# Tuning a minibinder against FAHD1

A methionine heads a run of three hydrophobic residues in a loop of our target, the human mitochondrial oxaloacetate tautomerase FAHD1. Against it lies a 93-residue minibinder. Every structure and binding outcome here is computed, not measured.

Target: ADHVREMRSAVLSEPVLFLKPSTAYAPEGSPILMPAYTRNLHHELELGVVMGKRCRAVPEAAAMDYVGGYALCLDMTARDVQDECKKKGLPWTLAKSFTASCPVSAFVPKEKIPDPHKLKLWLKVNGELRQEGETSSMIFSIPYIISYVSKIITLEEGDIILTGTPKGVGPVKENDEIEAGIHGLVSMTFKVEKPEY

Starting binder: RKFIIIPGGGGWLFFDDGEEFSDEESEEFLREARIFFRRQAEEASEESREYQLRLLRRLVDEAERHGNREVAERLLALYEEVKEEYRRRRRRQ

Structure prediction before any mutation:
Amino acid sequence: ADHVREMRSAVLSEPVLFLKPSTAYAPEGSPILMPAYTRNLHHELELGVVMGKRCRAVPEAAAMDYVGGYALCLDMTARDVQDECKKKGLPWTLAKSFTASCPVSAFVPKEKIPDPHKLKLWLKVNGELRQEGETSSMIFSIPYIISYVSKIITLEEGDIILTGTPKGVGPVKENDEIEAGIHGLVSMTFKVEKPEY
Amino acid sequence: RKFIIIPGGGGWLFFDDGEEFSDEESEEFLREARIFFRRQAEEASEESREYQLRLLRRLVDEAERHGNREVAERLLALYEEVKEEYRRRRRRQ
């Protein structure tokens, strides 16, 4: 009965939403922090949509008017913890929302990206390509996502919507170097570290 | 104040193309795809409908490429159904 939840591409009915707090934000130059409670920290390469103004219950046709631009993001996930949360029906906060769990690239103004569904994203770990994909393959379009989310959660200027990840998510460990980018536009590099406390 | 909102489910379709679906997985996928794409054809903006039609066409092509002929044929039938519904709605506008 729950077979759909085990197929990443088969969740086609409605987006499943969860939040990372502002302290998840990690700019380039700061480390990705591996929480002590996970043994299986994963990268997830995602295009972030940066809101340009307050957005509440907007129709799809108007949604792109509210976009300020984009950033490449990593949805760092404690996979072992997430699996346990799924099994027990618990919130995914411990798996998704820890400090520095969202590395973010430099901002790309929307004028530089005429069609955000024609971008090629890539991610390497220690020089090895792990994820690659084109945003034209996203299940939900960006206008749809904005409209859907804005009917539930009011979006503010500077809020970032992460829009999903291509195949190839996988583990990282202490001292790994992650490099990721949007072809022809931006790249970023992060080192995985354990927090001092 | 920054507030990060993440759509669930990974968000991308058919990007793990090294895997073949079991008969049960295929039926579940086709059922979900039918519900989703038909809803999009009825409720989504014109731009979203065009996007979803292109995505559905790509799904047909991927199923064919992986040798899933029955899945490809059923997705193609869905594609034509959705395309016709979209065409009908444009004529009424």

Target residues are always labelled as such; all others are the binder's. Each trial mutates the working design, which is replaced only when predicted binding improves.

## Trial 1: S45P

Problem: Loop residue S45 hydrogen-bonds to target E60. Does proline outperform it?

Solution: No, predicted performance is on par. Proline loses the hydrogen bond but still touches target E60, suggesting that bond is dispensable here.

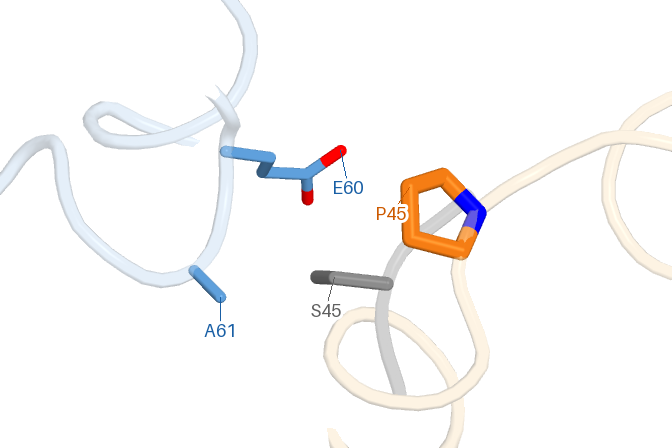
S45P beside target E60 and A61, with the old side chain gray, the new one orange and target residues blue. Each close-up shows one of several predicted models, with close polar atoms joined by dashes; the discussion ignores those that don't recur across predictions.

## Trial 2: G11E/W12L

Problem: In a loop, G11 makes a backbone bond with target I139, while W12 nestles among target L121, M138 and P166. Tighter, looser or the same?

Solution: About the same, as modelled. The binder shifts, with leucine keeping part of tryptophan's footprint and E11 reaching target M7 and T165, perhaps compensating.

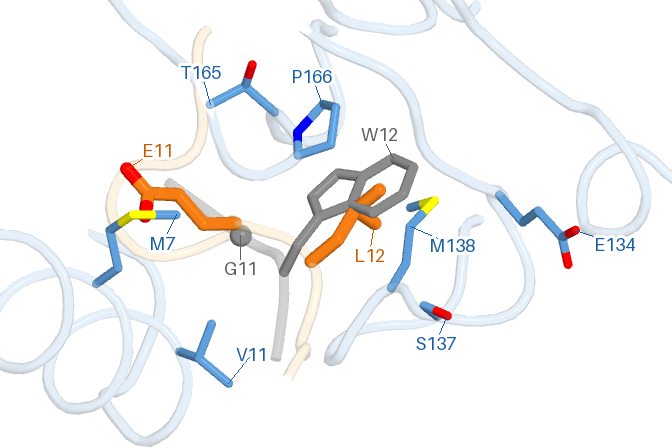
G11E/W12L near target M7, M138 and T165.

## Trial 3: W12V

Problem: W12 also hydrogen-bonds to the backbone of target G164. Does valine make a stronger binder?

Solution: No, it is predicted weaker. No reliable pose emerges; valine may be too short to cover this patch.

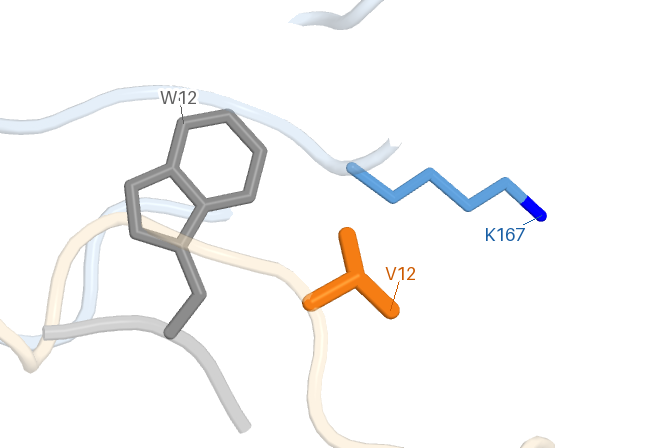
W12V near target K167, with the old binder laid onto the new pose.

## Trial 4: F3I

Problem: Near the N-terminus, F3 only grazes target L19, K20 and I160. Is isoleucine likely to hurt?

Solution: No, it is predicted to help, and joins the working design. I3 pairs backbones with target K20 and packs against target Y25, C102 and L162. A compact, strand-favoring side chain probably fits better than the ring.

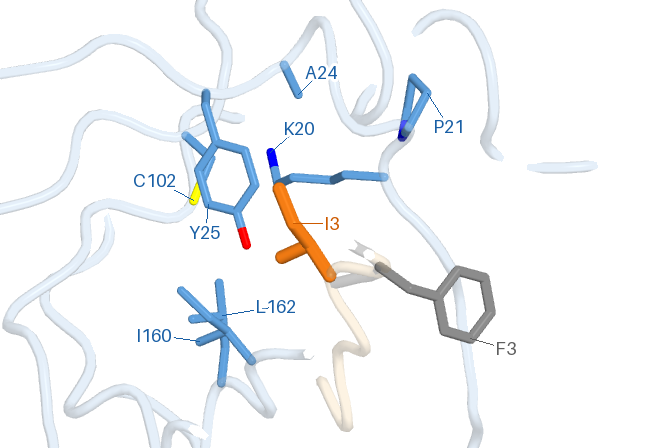
F3I among target K20, Y25, C102 and L162.

## Trial 5: F14H/S45P

Problem: Loop residue F14 leans on target K167, and S45 bonds to target E60. Does this pair beat the working design?

Solution: No, it is predicted to underperform. H14 bonds to the backbone of target T165, but positions 45 and 48 both lose hydrogen bonds to target E60. Either mutation could be responsible.

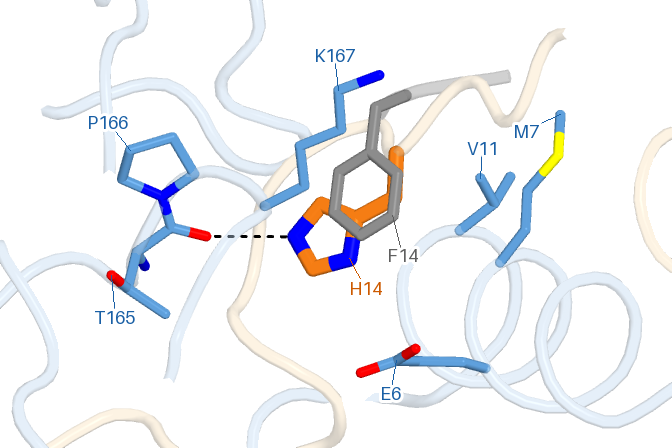
F14H beside target T165, P166 and K167.

## Trial 6: I6E/G9P/E47I/Y51H

Problem: Strand residue I6 touches target P15 and I145, while loop residue G9 has no steady partner. In helix 2, E47 lies near target E60, and Y51 covers target H117 and F140. What is the verdict?

Solution: Looser, by prediction. In a shifted pose, P9 meets target V16, I47 meets target M64, and H51 loses target F140. Binder E6 salt-bridges to target K96 but approaches target E44, E46 and D75, so repulsion may contribute.

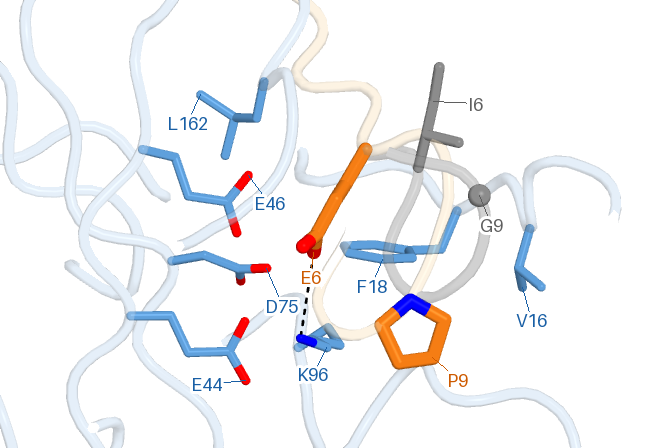
I6E and G9P with target V16, E46 and K96.

## Trial 7: I4H/G9P/W12Y/R58K

Problem: Strand residue I4 touches target L19, V149 and I161, and G9 remains unpartnered. W12 covers target M138, while R58 in helix 2 meets target S136. Is this variant stronger?

Solution: Yes, slightly stronger in the prediction, so all four carry forward. H4 contacts target D159, P9 reaches target A10, Y12 keeps most of tryptophan's patch, and K58 salt-bridges to target E134. The credit cannot be divided.

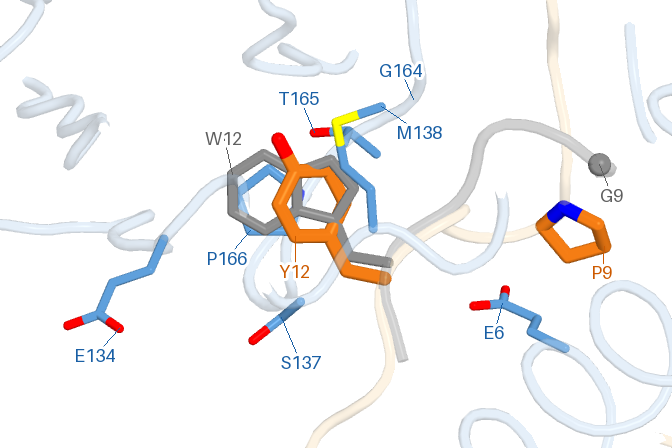
W12Y and G9P with target E134, M138 and P166.

## Trial 8: E20S/Y51H

Problem: Loop residue E20 has no steady contact; Y51 rests on target H117, M138 and S141. Will these mutations hurt?

Solution: Yes, they are expected to. S20 stays unengaged and H51 keeps tyrosine's partners, so these contacts leave the loss unexplained.

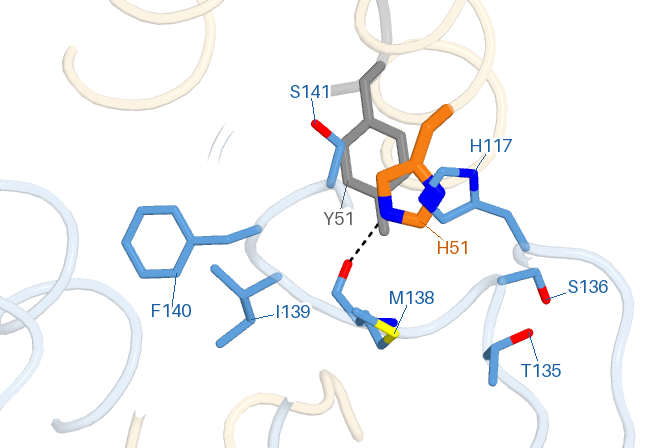
Y51H beside target H117, M138 and S141.

## Trial 9: P9G/Y51M

Problem: P9 touches target S9 and A10, and Y51 bonds to the backbone of target M138. Does this pair outperform the working design?

Solution: No, predicted binding is far worse, with no dependable pose. Glycine may loosen the loop, and methionine lacks tyrosine's ring and hydroxyl.

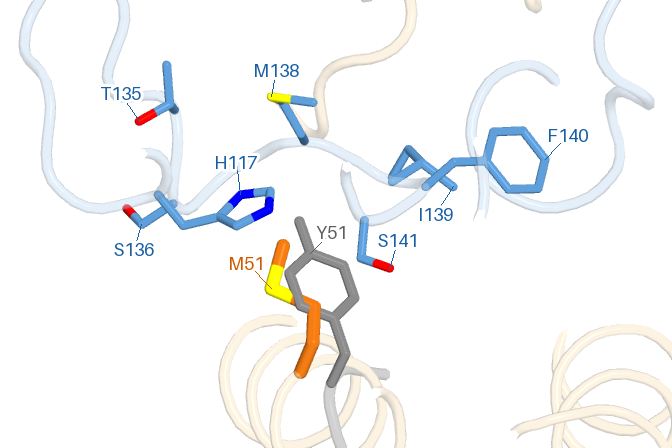
Y51M with target H117, M138 and F140.

## Trial 10: I6E

Problem: I6 sits among target L17, I145, V149 and I161. Is glutamate tighter, looser or the same?

Solution: About the same, as computed. Binder E6 again approaches the acidic cluster, perhaps offset by a salt bridge to target K96 and a backbone bond to target V16.

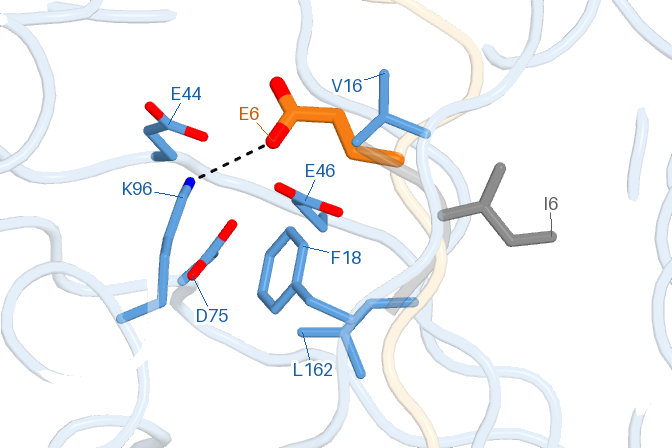
I6E among target E44, E46, D75 and K96.

## Trial 11: P7Y/D16S/E32Q/K58L

Problem: Strand residue P7 touches target F18 and W92, and loop residue D16 brushes target H3. E32 in helix 1 meets target R8, while K58 pairs with target E134. Is the combination stronger?

Solution: No, it is predicted to bind about as well. Y7 adds target K96, S16 bonds to target V4, and Q32 moves to target L12, possibly balancing the salt bridge lost at position 58.

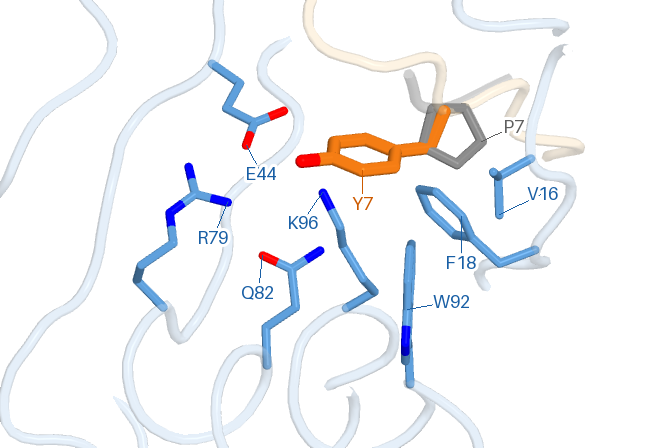
P7Y near target F18, W92 and K96.

## Trial 12: F15K/K58N

Problem: The loop backbone at F15 bonds to target K167, while K58 engages target E134 and S136. Is harm likely?

Solution: Yes, modelled binding suffers. K15 takes over the salt bridge to target E134, but N58 scarcely reaches the target, which may leave helix 2 less well anchored.

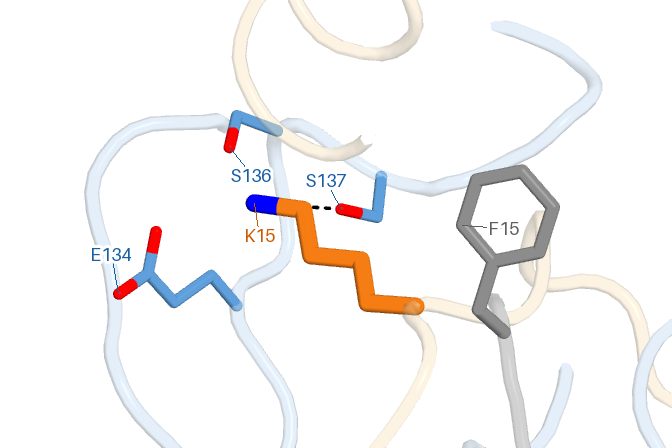
F15K beside target E134 and S137.

## Trial 13: F36W

Problem: F36 in helix 1 contacts target V11, I139 and F140. Does tryptophan do better?

Solution: No, the prediction is on par. The pose shifts and W36 retains only target I139 and F140, so extra bulk apparently buys nothing.

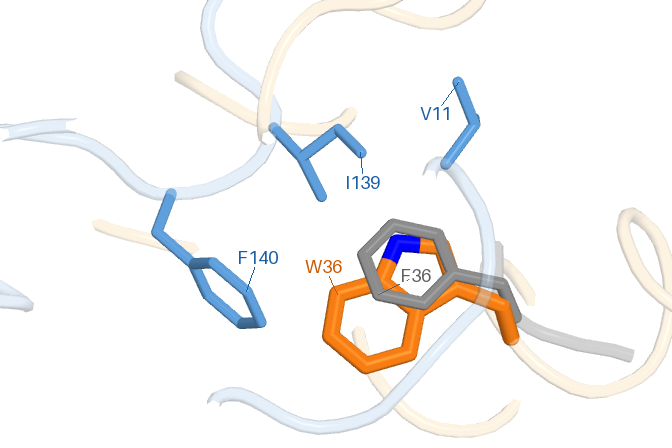
F36W with target V11, I139 and F140.

## Trial 14: P7G/F29V

Problem: P7 lies against target V16, L17, F18 and W92; F29 in helix 1 touches target M7. Tighter, looser or unchanged?

Solution: Tighter, by prediction, and both enter the working design. V29 keeps target M7. In a shifted pose, G7 pairs backbones with target F18, and I5 replaces I3 beside target K20. Glycine has the backbone NH that proline lacks, which may aid strand pairing, though neither mutation is tested alone.

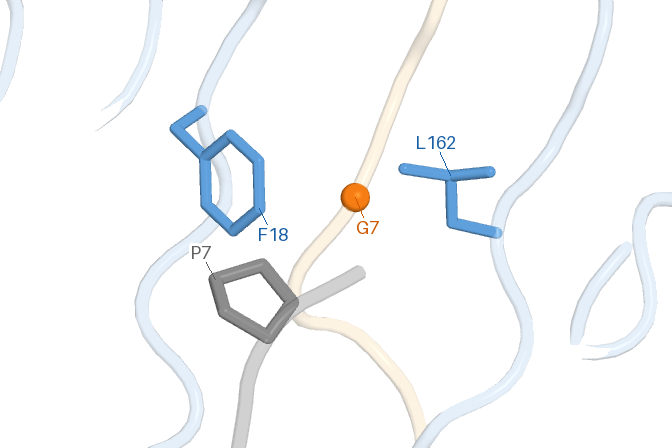
P7G near target F18 and L162, with the old binder laid onto the new pose.

## Trial 15: I6E

Problem: I6 now touches target L19 and I153, pairing backbones with target I160 and L162. Is glutamate stronger here?

Solution: No, it is predicted weaker. The pose shifts, binder E6 lies against target I145 and Y148, and strand bonds are lost. Its charge, here without a salt bridge, probably suits these nonpolar surroundings poorly.

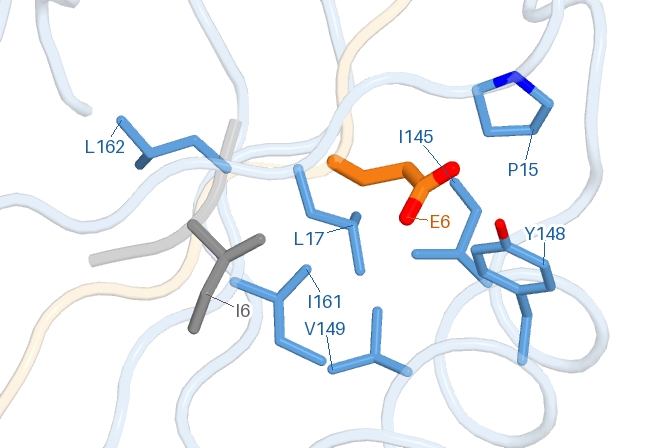
I6E near target I145 and Y148, with the old binder laid onto the new pose.

## Trial 16: Y12W/S48T

Problem: Y12 covers target M138 and P166, and S48 in helix 2 bonds to target E60. Would these mutations hurt?

Solution: Yes, computed binding worsens. W12 adds target L121 and T48 adds target Y144, but D17 loses its salt bridge to target K167. Losses elsewhere may outweigh the local gains.

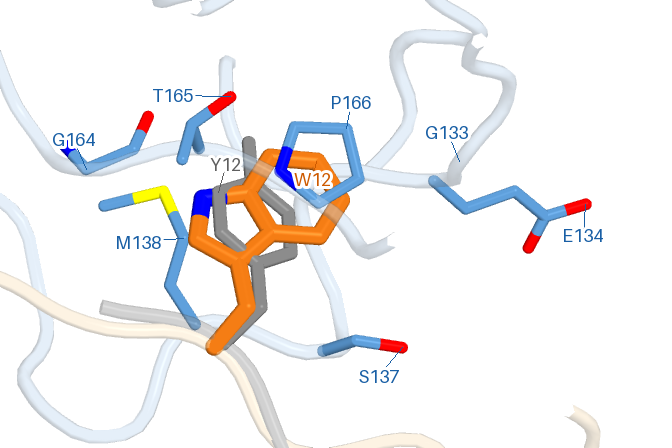
Y12W among target M138, G164 and P166.

## Trial 17: H4N/F14A

Problem: H4 bonds to target D159 and I160; F14 touches target E6 and K167. Do smaller residues outperform them?

Solution: No, they are predicted to be on par. N4 preserves the backbone bonds and A14 still touches target K167, suggesting neither ring is essential.

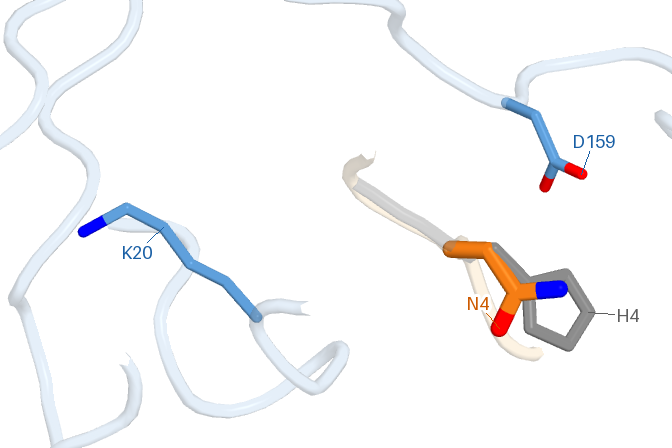
H4N beside target K20 and D159.

## Trial 18: P9E/Y12W/F14H/Y51H

Problem: P9 now nestles against target L17, I145 and V149. Y12, F14 and Y51 touch target M138, K167 and F140, respectively. What is the verdict?

Solution: Far looser, as modelled. W12 and H14 gain contacts, but E9 moves to target V16 and W92, and H51 loses target F140. Lost hydrophobic packing is a plausible contributor.

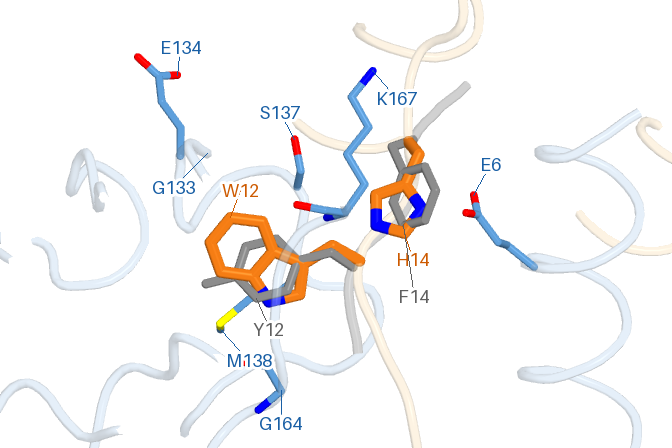
Y12W and F14H with target E6, M138 and K167.

## Trial 19: D16N/Q40D

Problem: D16 bonds to the backbone of target H3, while Q40 in helix 1 skims target F140. Is this variant stronger?

Solution: No, it is predicted weaker. N16 only brushes the target and D40 finds no steady partner, so a slacker hold on the target's N-terminal helix may matter.

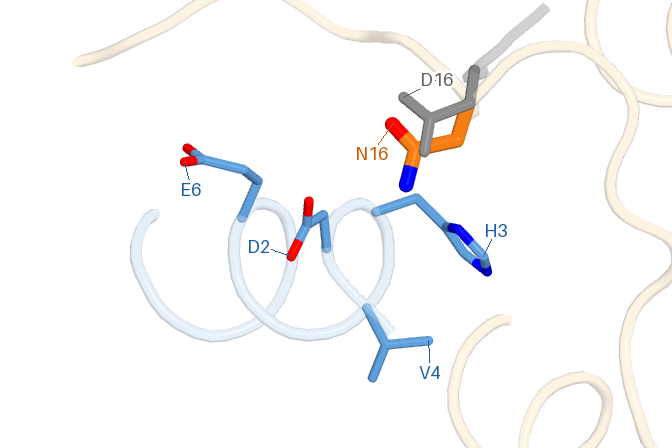
D16N near target D2, H3 and E6.

## The resulting design

The best design is trial 14's, carrying F3I/I4H/P7G/G9P/W12Y/F29V/R58K. It is predicted to bind far better than the start, with moderate confidence in its interface.

Final binder: RKIHIIGGPGGYLFFDDGEEFSDEESEEVLREARIFFRRQAEEASEESREYQLRLLRKLVDEAERHGNREVAERLLALYEEVKEEYRRRRRRQ

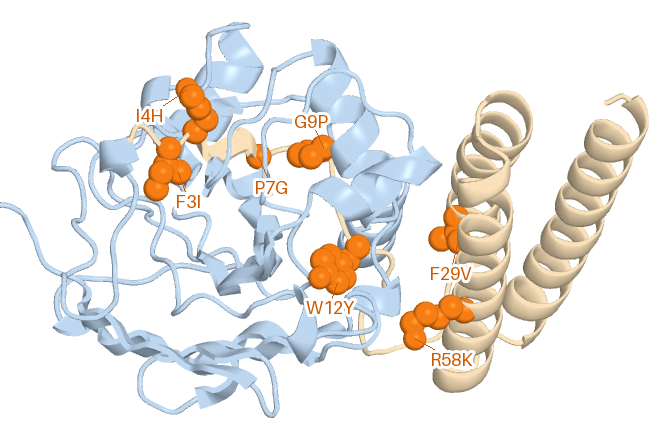
The final complex, with the target pale blue, the binder pale orange and mutated side chains as orange spheres.

## What this target wants

The predictions favor backbone pairing from binder positions 3–7 to target F18, K20, S22, I160 and L162. Isoleucines at 3, 5 and 6 and glycine at 7 suit this arrangement, with P9 against nearby hydrophobic residues.

Around target M138, they favor tyrosines at 12 and 51, supported by hydrophobic F36 and L55. Polar anchors complete the interface: K58 with target E134, D16 with target H3, and D17 with target K167.

They argue against valine at 12 and glutamate at 6, which is neutral at best. Every variant replacing Y51 is also predicted weaker, although each carries other mutations. Finally, a bigger side chain with more contacts does not reliably improve predicted binding, so check what the rest of the interface gives up.